Student: The target is a Pelistega protein containing a cyanophage baseplate Pam3 plug gp18 domain: MYLVPILVGVSYQEQVLDFEGMKIRITLKYNSVCRFWTMDVFEIRSKQMLAQGLSLVCGIPLLNRTLQSFEMFVSDESGENLDPIELSDLGSRNLLFIDLKERL

The starting design is a 91-residue minibinder: QLRAYPFPLRGGRQVPLSPVDDDDDDEYVRRFTLPRDEEELNRVLRQLRRLLRANGDDDFDIDVEARPTDDPGKQMIVVRIRRKGERERSQ

How does it sit?

Tutor: A long binder loop, including R13, V15, P16 and S18, makes backbone hydrogen bonds to target L3, V16 and D18. On the binder's first strand, R31 and T33 pair with target E14 and Y12. Binder R30, F32, V44 and Q47 gather around target L7, the last two from a helix. All structures and effects here come from computer prediction, not measurement.

Student: Call the best binder so far the working design. How does its R3Q+R31K+Q47L mutant stack up against it?

Tutor: Far behind in predicted binding. The pose shifts, and binder position 31 loses its backbone pairing and salt bridge with target E14. Leucine at 47 cannot make glutamine's hydrogen bond to the backbone of target V8. Either loss could matter.

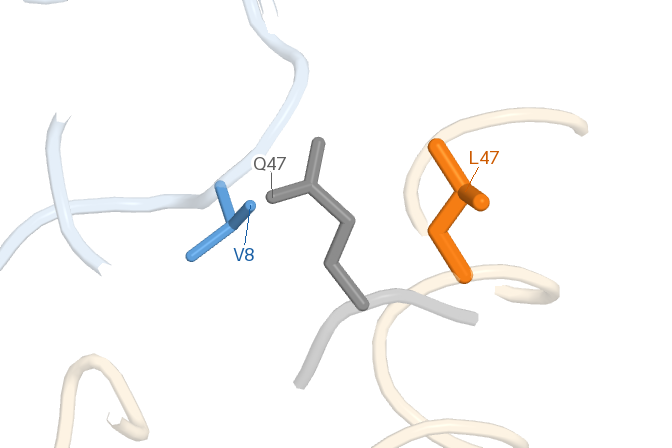
Q47L near target V8, with the old binder laid onto the new pose, the old side chain gray, the new one orange and target residues blue. Throughout, dashed lines are the polar contacts of just the one model drawn; the discussion ignores those that don't recur across predictions.

Student: Does R3Y+S18R+L51F bind more tightly or more loosely?

Tutor: Neither; it is predicted to bind about as well. Arginine at 18 gives up serine's backbone pairing with target V16, and neighboring loop bonds go too. Phenylalanine at 51 extends leucine's contact with target P5 to I6 and L7, perhaps compensating.

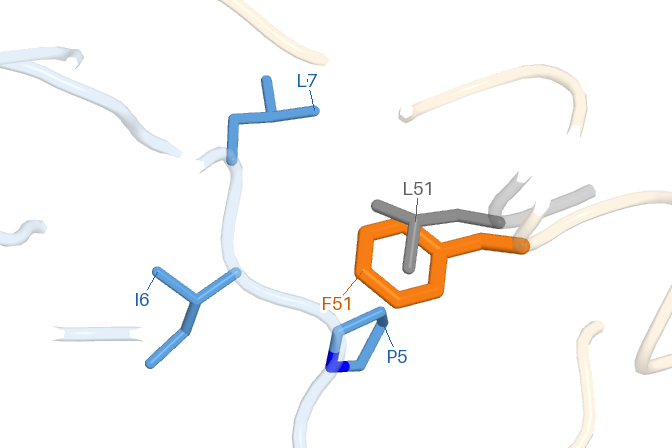
L51F beside target P5, I6 and L7.

Student: Before I order G12V+R13K+V15A, does it hurt binding?

Tutor: No, it is predicted to help, and becomes the working design. Valine at 12 rests against target M1, Y2 and F97, where glycine hardly reached M1. Positions 13 and 15 keep their backbone bonds to target L3, though alanine covers less than valine did. The new hydrophobic contact at 12 is a plausible cause, but the mutations came together.

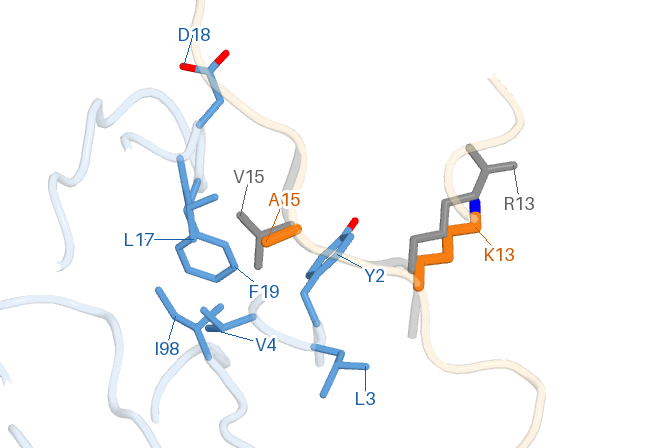
V15A and R13K near target Y2, L3, L17 and F19.

Student: Is Q14R+R30K+L51I harmful or helpful?

Tutor: Very harmful, by prediction. Lysine at 30 still reaches target L7, Q13 and Q15, but loses arginine's hydrogen bond to the target P5 backbone. Positions 14 and 51 change little in their contacts. Arginine's broader hydrogen-bonding head may fit better, though so large a drop is not fully explained.

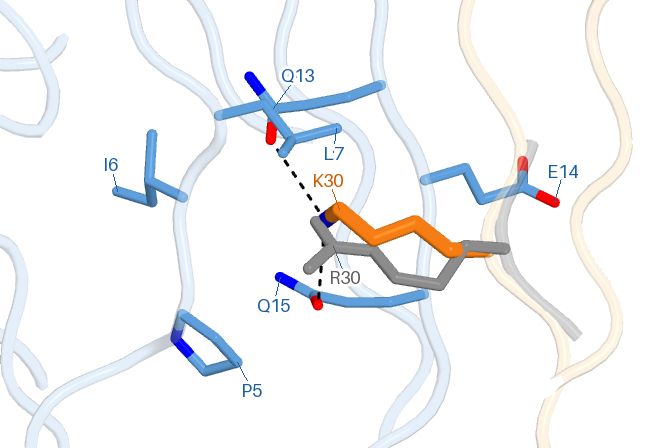
R30K among target P5, L7, Q13 and Q15.

Student: How does D22W+Q47I compare with the working design?

Tutor: Well behind it, in the model. Tryptophan at 22 forfeits the salt bridge to target K23. Isoleucine at 47 still meets target L7 but loses V8, backbone hydrogen bond included. Both replace a polar partner with a hydrophobic group.

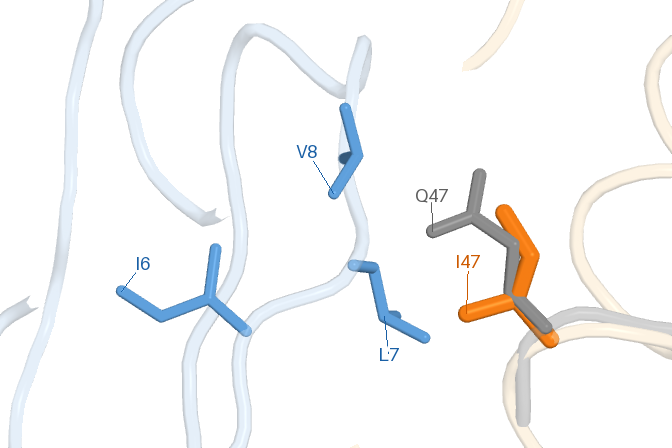
Q47I beside target L7 and V8.

Student: Is F7R+E40S+Q47Y a tighter or looser binder?

Tutor: Much looser, the prediction says, and the pose moves. Arginine at 7 drops phenylalanine's contact with target E77, while position 40 had little to lose. Tyrosine at 47 bonds to target Q15 instead of the V8 backbone, a bond missing from each Q47 replacement so far.

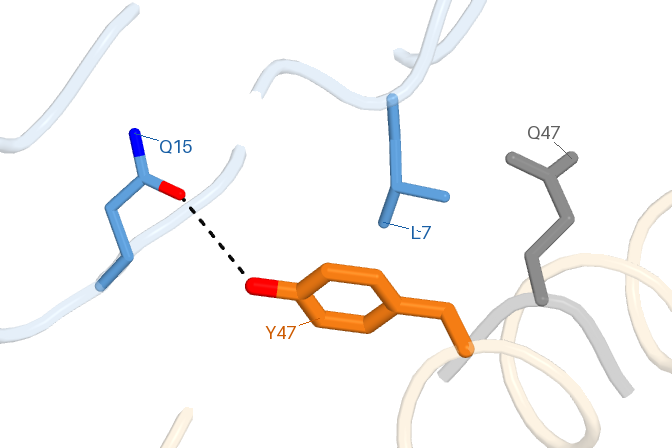
Q47Y with target L7 and Q15, the old binder laid onto the new pose.

Student: Would S18W+R30V+T33Y hurt binding?

Tutor: Yes, predicted binding suffers badly. Tryptophan at 18 and tyrosine at 33 keep their backbone pairing, although serine's hydrogen bonds to target D18 and K23 go. Valine at 30 is short and nonpolar, and loses arginine's bonds to target P5 and Q13. That is a likely contributor.

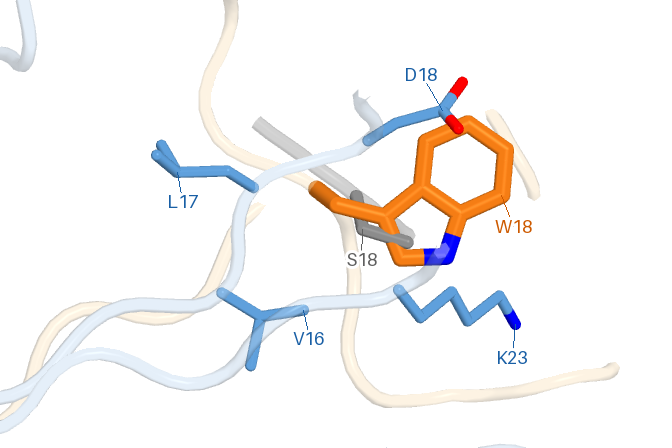
S18W beside target V16, L17, D18 and K23.

Student: Does K13I+A15F help or harm the complex?

Tutor: The computed harm is large. Both positions lose their backbone bonds to target L3 and land on target P5 in a shifted pose. Binder P16 and S18 also come unpaired. These bulky hydrophobic side chains may not fit while the loop lies in its original track.

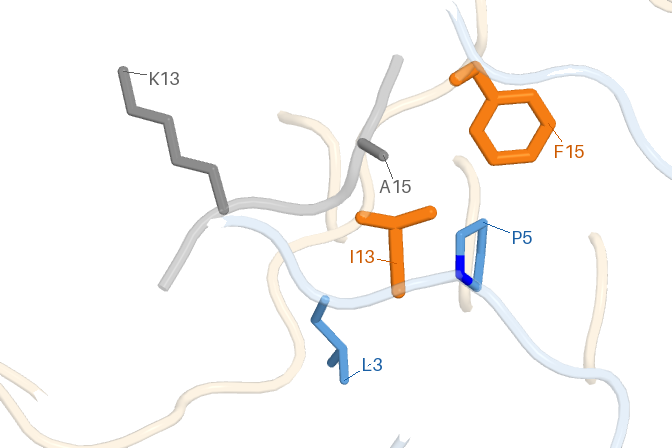
A15F and K13I near target L3 and P5, the old binder laid onto the new pose.

Student: Where does F7R+P16K stand?

Tutor: Roughly level in predicted binding. Position 16 holds target D18 through its backbone, which lysine can also do. F7R again loses target E77, evidently at little cost, so it probably was not the main problem in the Q47Y mutant.

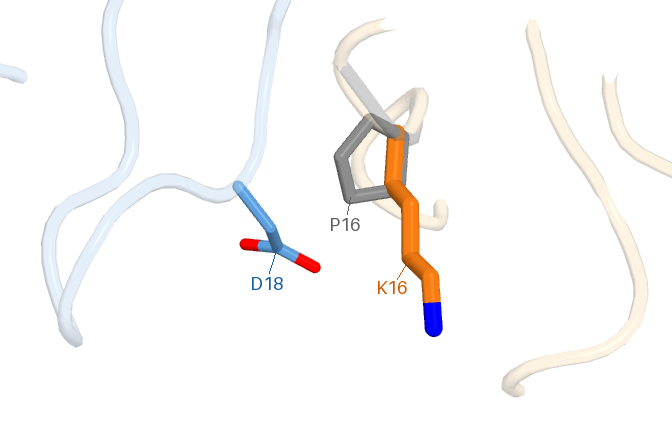
P16K beside target D18.

Student: Does L17F+L51Q tighten or loosen binding?

Tutor: It is predicted to tighten it, so both mutations join the working design. Phenylalanine at 17 trades leucine's contact with target Q15 for the nonpolar target P5 and L17. Glutamine at 51 keeps touching P5 and adds a hydrogen bond to the target I6 backbone, which leucine's side chain cannot make. Either or both may be responsible.

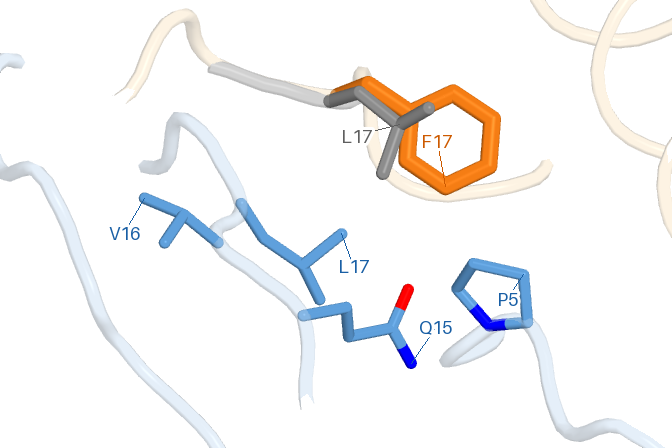
L17F among target P5, Q15, V16 and L17.

Student: If I order T33I+L48I+D63L, will binding suffer?

Tutor: No, the predicted effect is essentially neutral. Isoleucine at 33 loses threonine's hydrogen bond to target S11 but keeps its pairing and packing with target Y12. Isoleucine at 48 gains contact with target L7, perhaps offsetting the bonds binder R30 loses to target P5 and Q13. Position 63 stays off the interface.

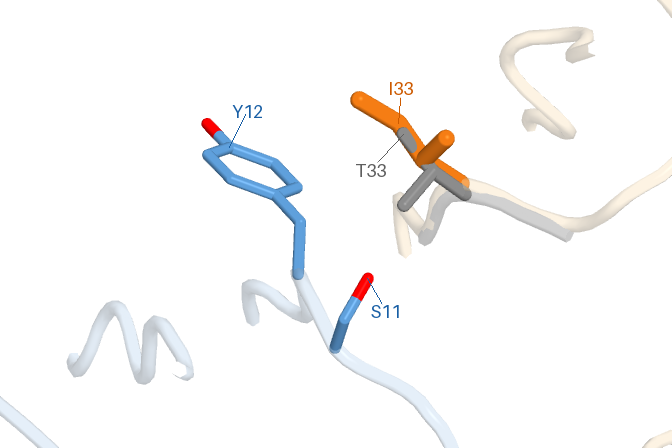
T33I beside target S11 and Y12.

Student: Is F32R+T33I+L34K helpful or harmful?

Tutor: Strongly harmful, as modelled. The strand slips along the target: position 32 now pairs with target E14 and 34 with Y12, jobs that belonged to 31 and 33. Phenylalanine at 32 lay against target L7, V10 and Q13. Putting a charge in that largely hydrophobic spot may drive the slip, despite arginine's new salt bridge to E14.

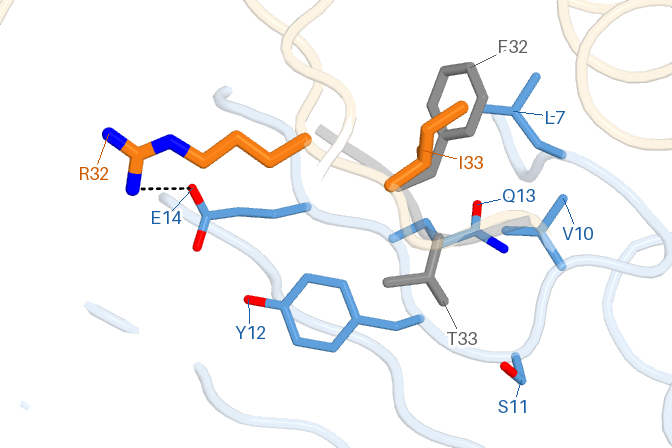
F32R and T33I along target L7, V10, Y12, Q13 and E14, including S11.

Student: How does T33I+R67H measure up?

Tutor: About even with the working design, by prediction. Position 67 has no lasting target contact either way. Isoleucine at 33 again holds target Y12 without bonding to S11, so that side-chain bond looks dispensable.

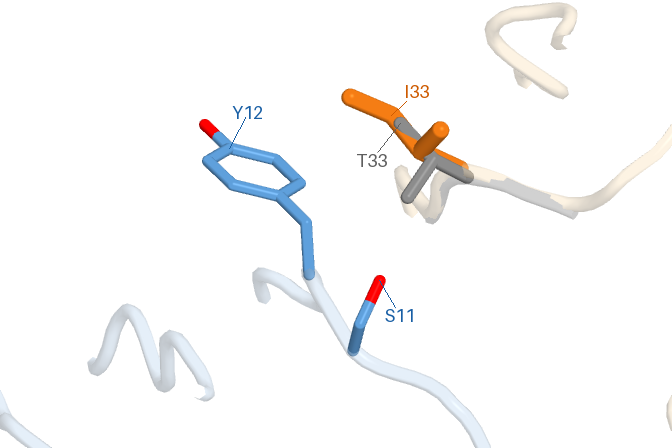
T33I next to target S11 and Y12.

Student: Does L9V+D22S+R30N bind more tightly or more loosely?

Tutor: More loosely, in the prediction. Serine at 22 loses the salt bridges to target K23 and R45. Asparagine at 30 is polar but apparently too short, leaving target P5, L7 and Q13 and only grazing E14 and Q15. Position 9 is marginal before and after.

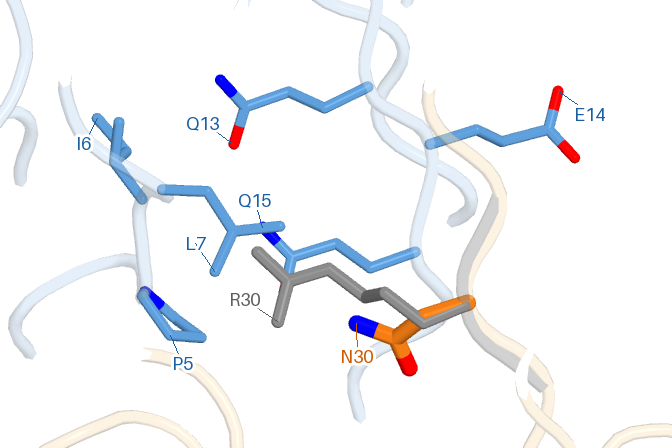
R30N near target P5, L7, Q13, E14 and Q15.

Student: Before L9M+V12A+P19T goes on an order sheet, does it hurt?

Tutor: No, binding is expected to stay about the same. Alanine at 12 keeps only target F97 from valine's patch, but methionine at 9 now covers target M1 and F97, possibly filling in. Threonine at 19 keeps the backbone bond to target K23 and adds another hydrogen bond to it.

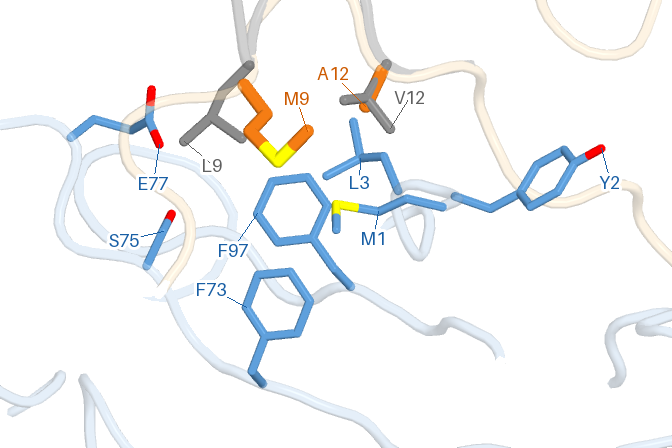
V12A and L9M around target M1, Y2, L3 and F97.

Student: Is S18L+R31Q+L34N harmful or helpful?

Tutor: Very harmful, by prediction, and the model finds no reliable placement for the binder. Binder S18 had paired with target V16, and R31 had both paired and formed a salt bridge with target E14, while L34 only brushed target V10. Disturbing loop and strand together may be too much, but there are no trustworthy new contacts to confirm that.

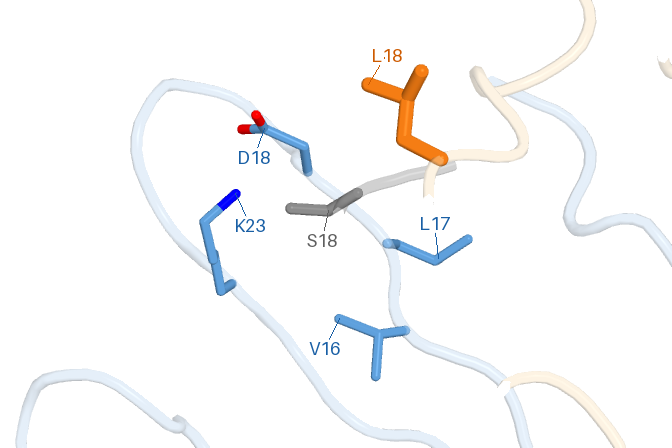
S18L with target V16, L17, D18 and K23.

Student: How does T33I+V44A stack up?

Tutor: Far behind in computed binding. Isoleucine at 33 still holds target Y12, and was tolerated in two other mutants, so suspicion falls on V44A. Valine sat against target L7 and V10, whereas alanine scarcely reaches L7, probably leaving a gap in the hydrophobic contact.

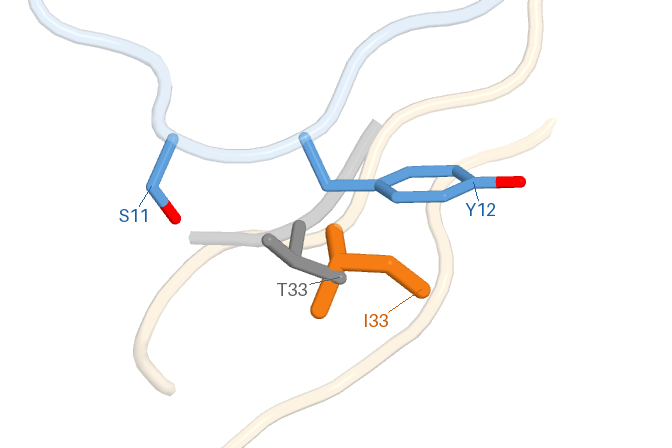
T33I alongside target S11 and Y12.

Student: Which design comes out best overall?

Tutor: The one carrying G12V+R13K+V15A and L17F+L51Q, predicted to bind better than the start, with a confidently modelled interface: QLRAYPFPLRGVKQAPFSPVDDDDDDEYVRRFTLPRDEEELNRVLRQLRRQLRANGDDDFDIDVEARPTDDPGKQMIVVRIRRKGERERSQ

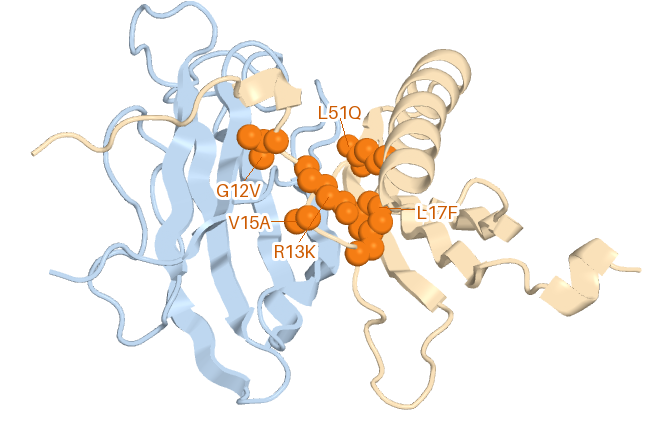
The whole final complex, with the target pale blue, the binder pale orange and side chains that differ from the start as orange spheres.

Student: So what does this target want from a binder?

Tutor: The predictions favor backbone pairing kept in register: binder 13 and 15 with target L3, 16 and 18 with target D18 and V16, and 31 and 33 with target E14 and Y12. Side chains can vary at 16 and 33, while the best design keeps small ones at 15 and 18.

They also favor hydrophobic cover, with binder F32 and V44 over target L7 and V10, an aromatic ring at 17 against target P5 and L17, and a nonpolar group from 12 or 9 near target M1 and F97. Around that belong polar side chains long enough to reach the target backbone: binder R30 to P5, Q47 to V8 and Q51 to I6. Binder R31 and D22 supply opposite charges for target E14 and for K23 and R45.

The predictions argue against shrinking V44, charging position 32, putting bulky hydrophobic residues at 13 and 15 together, or replacing R30 or Q47. Because mutations always came in groups, each single-position preference remains an inference.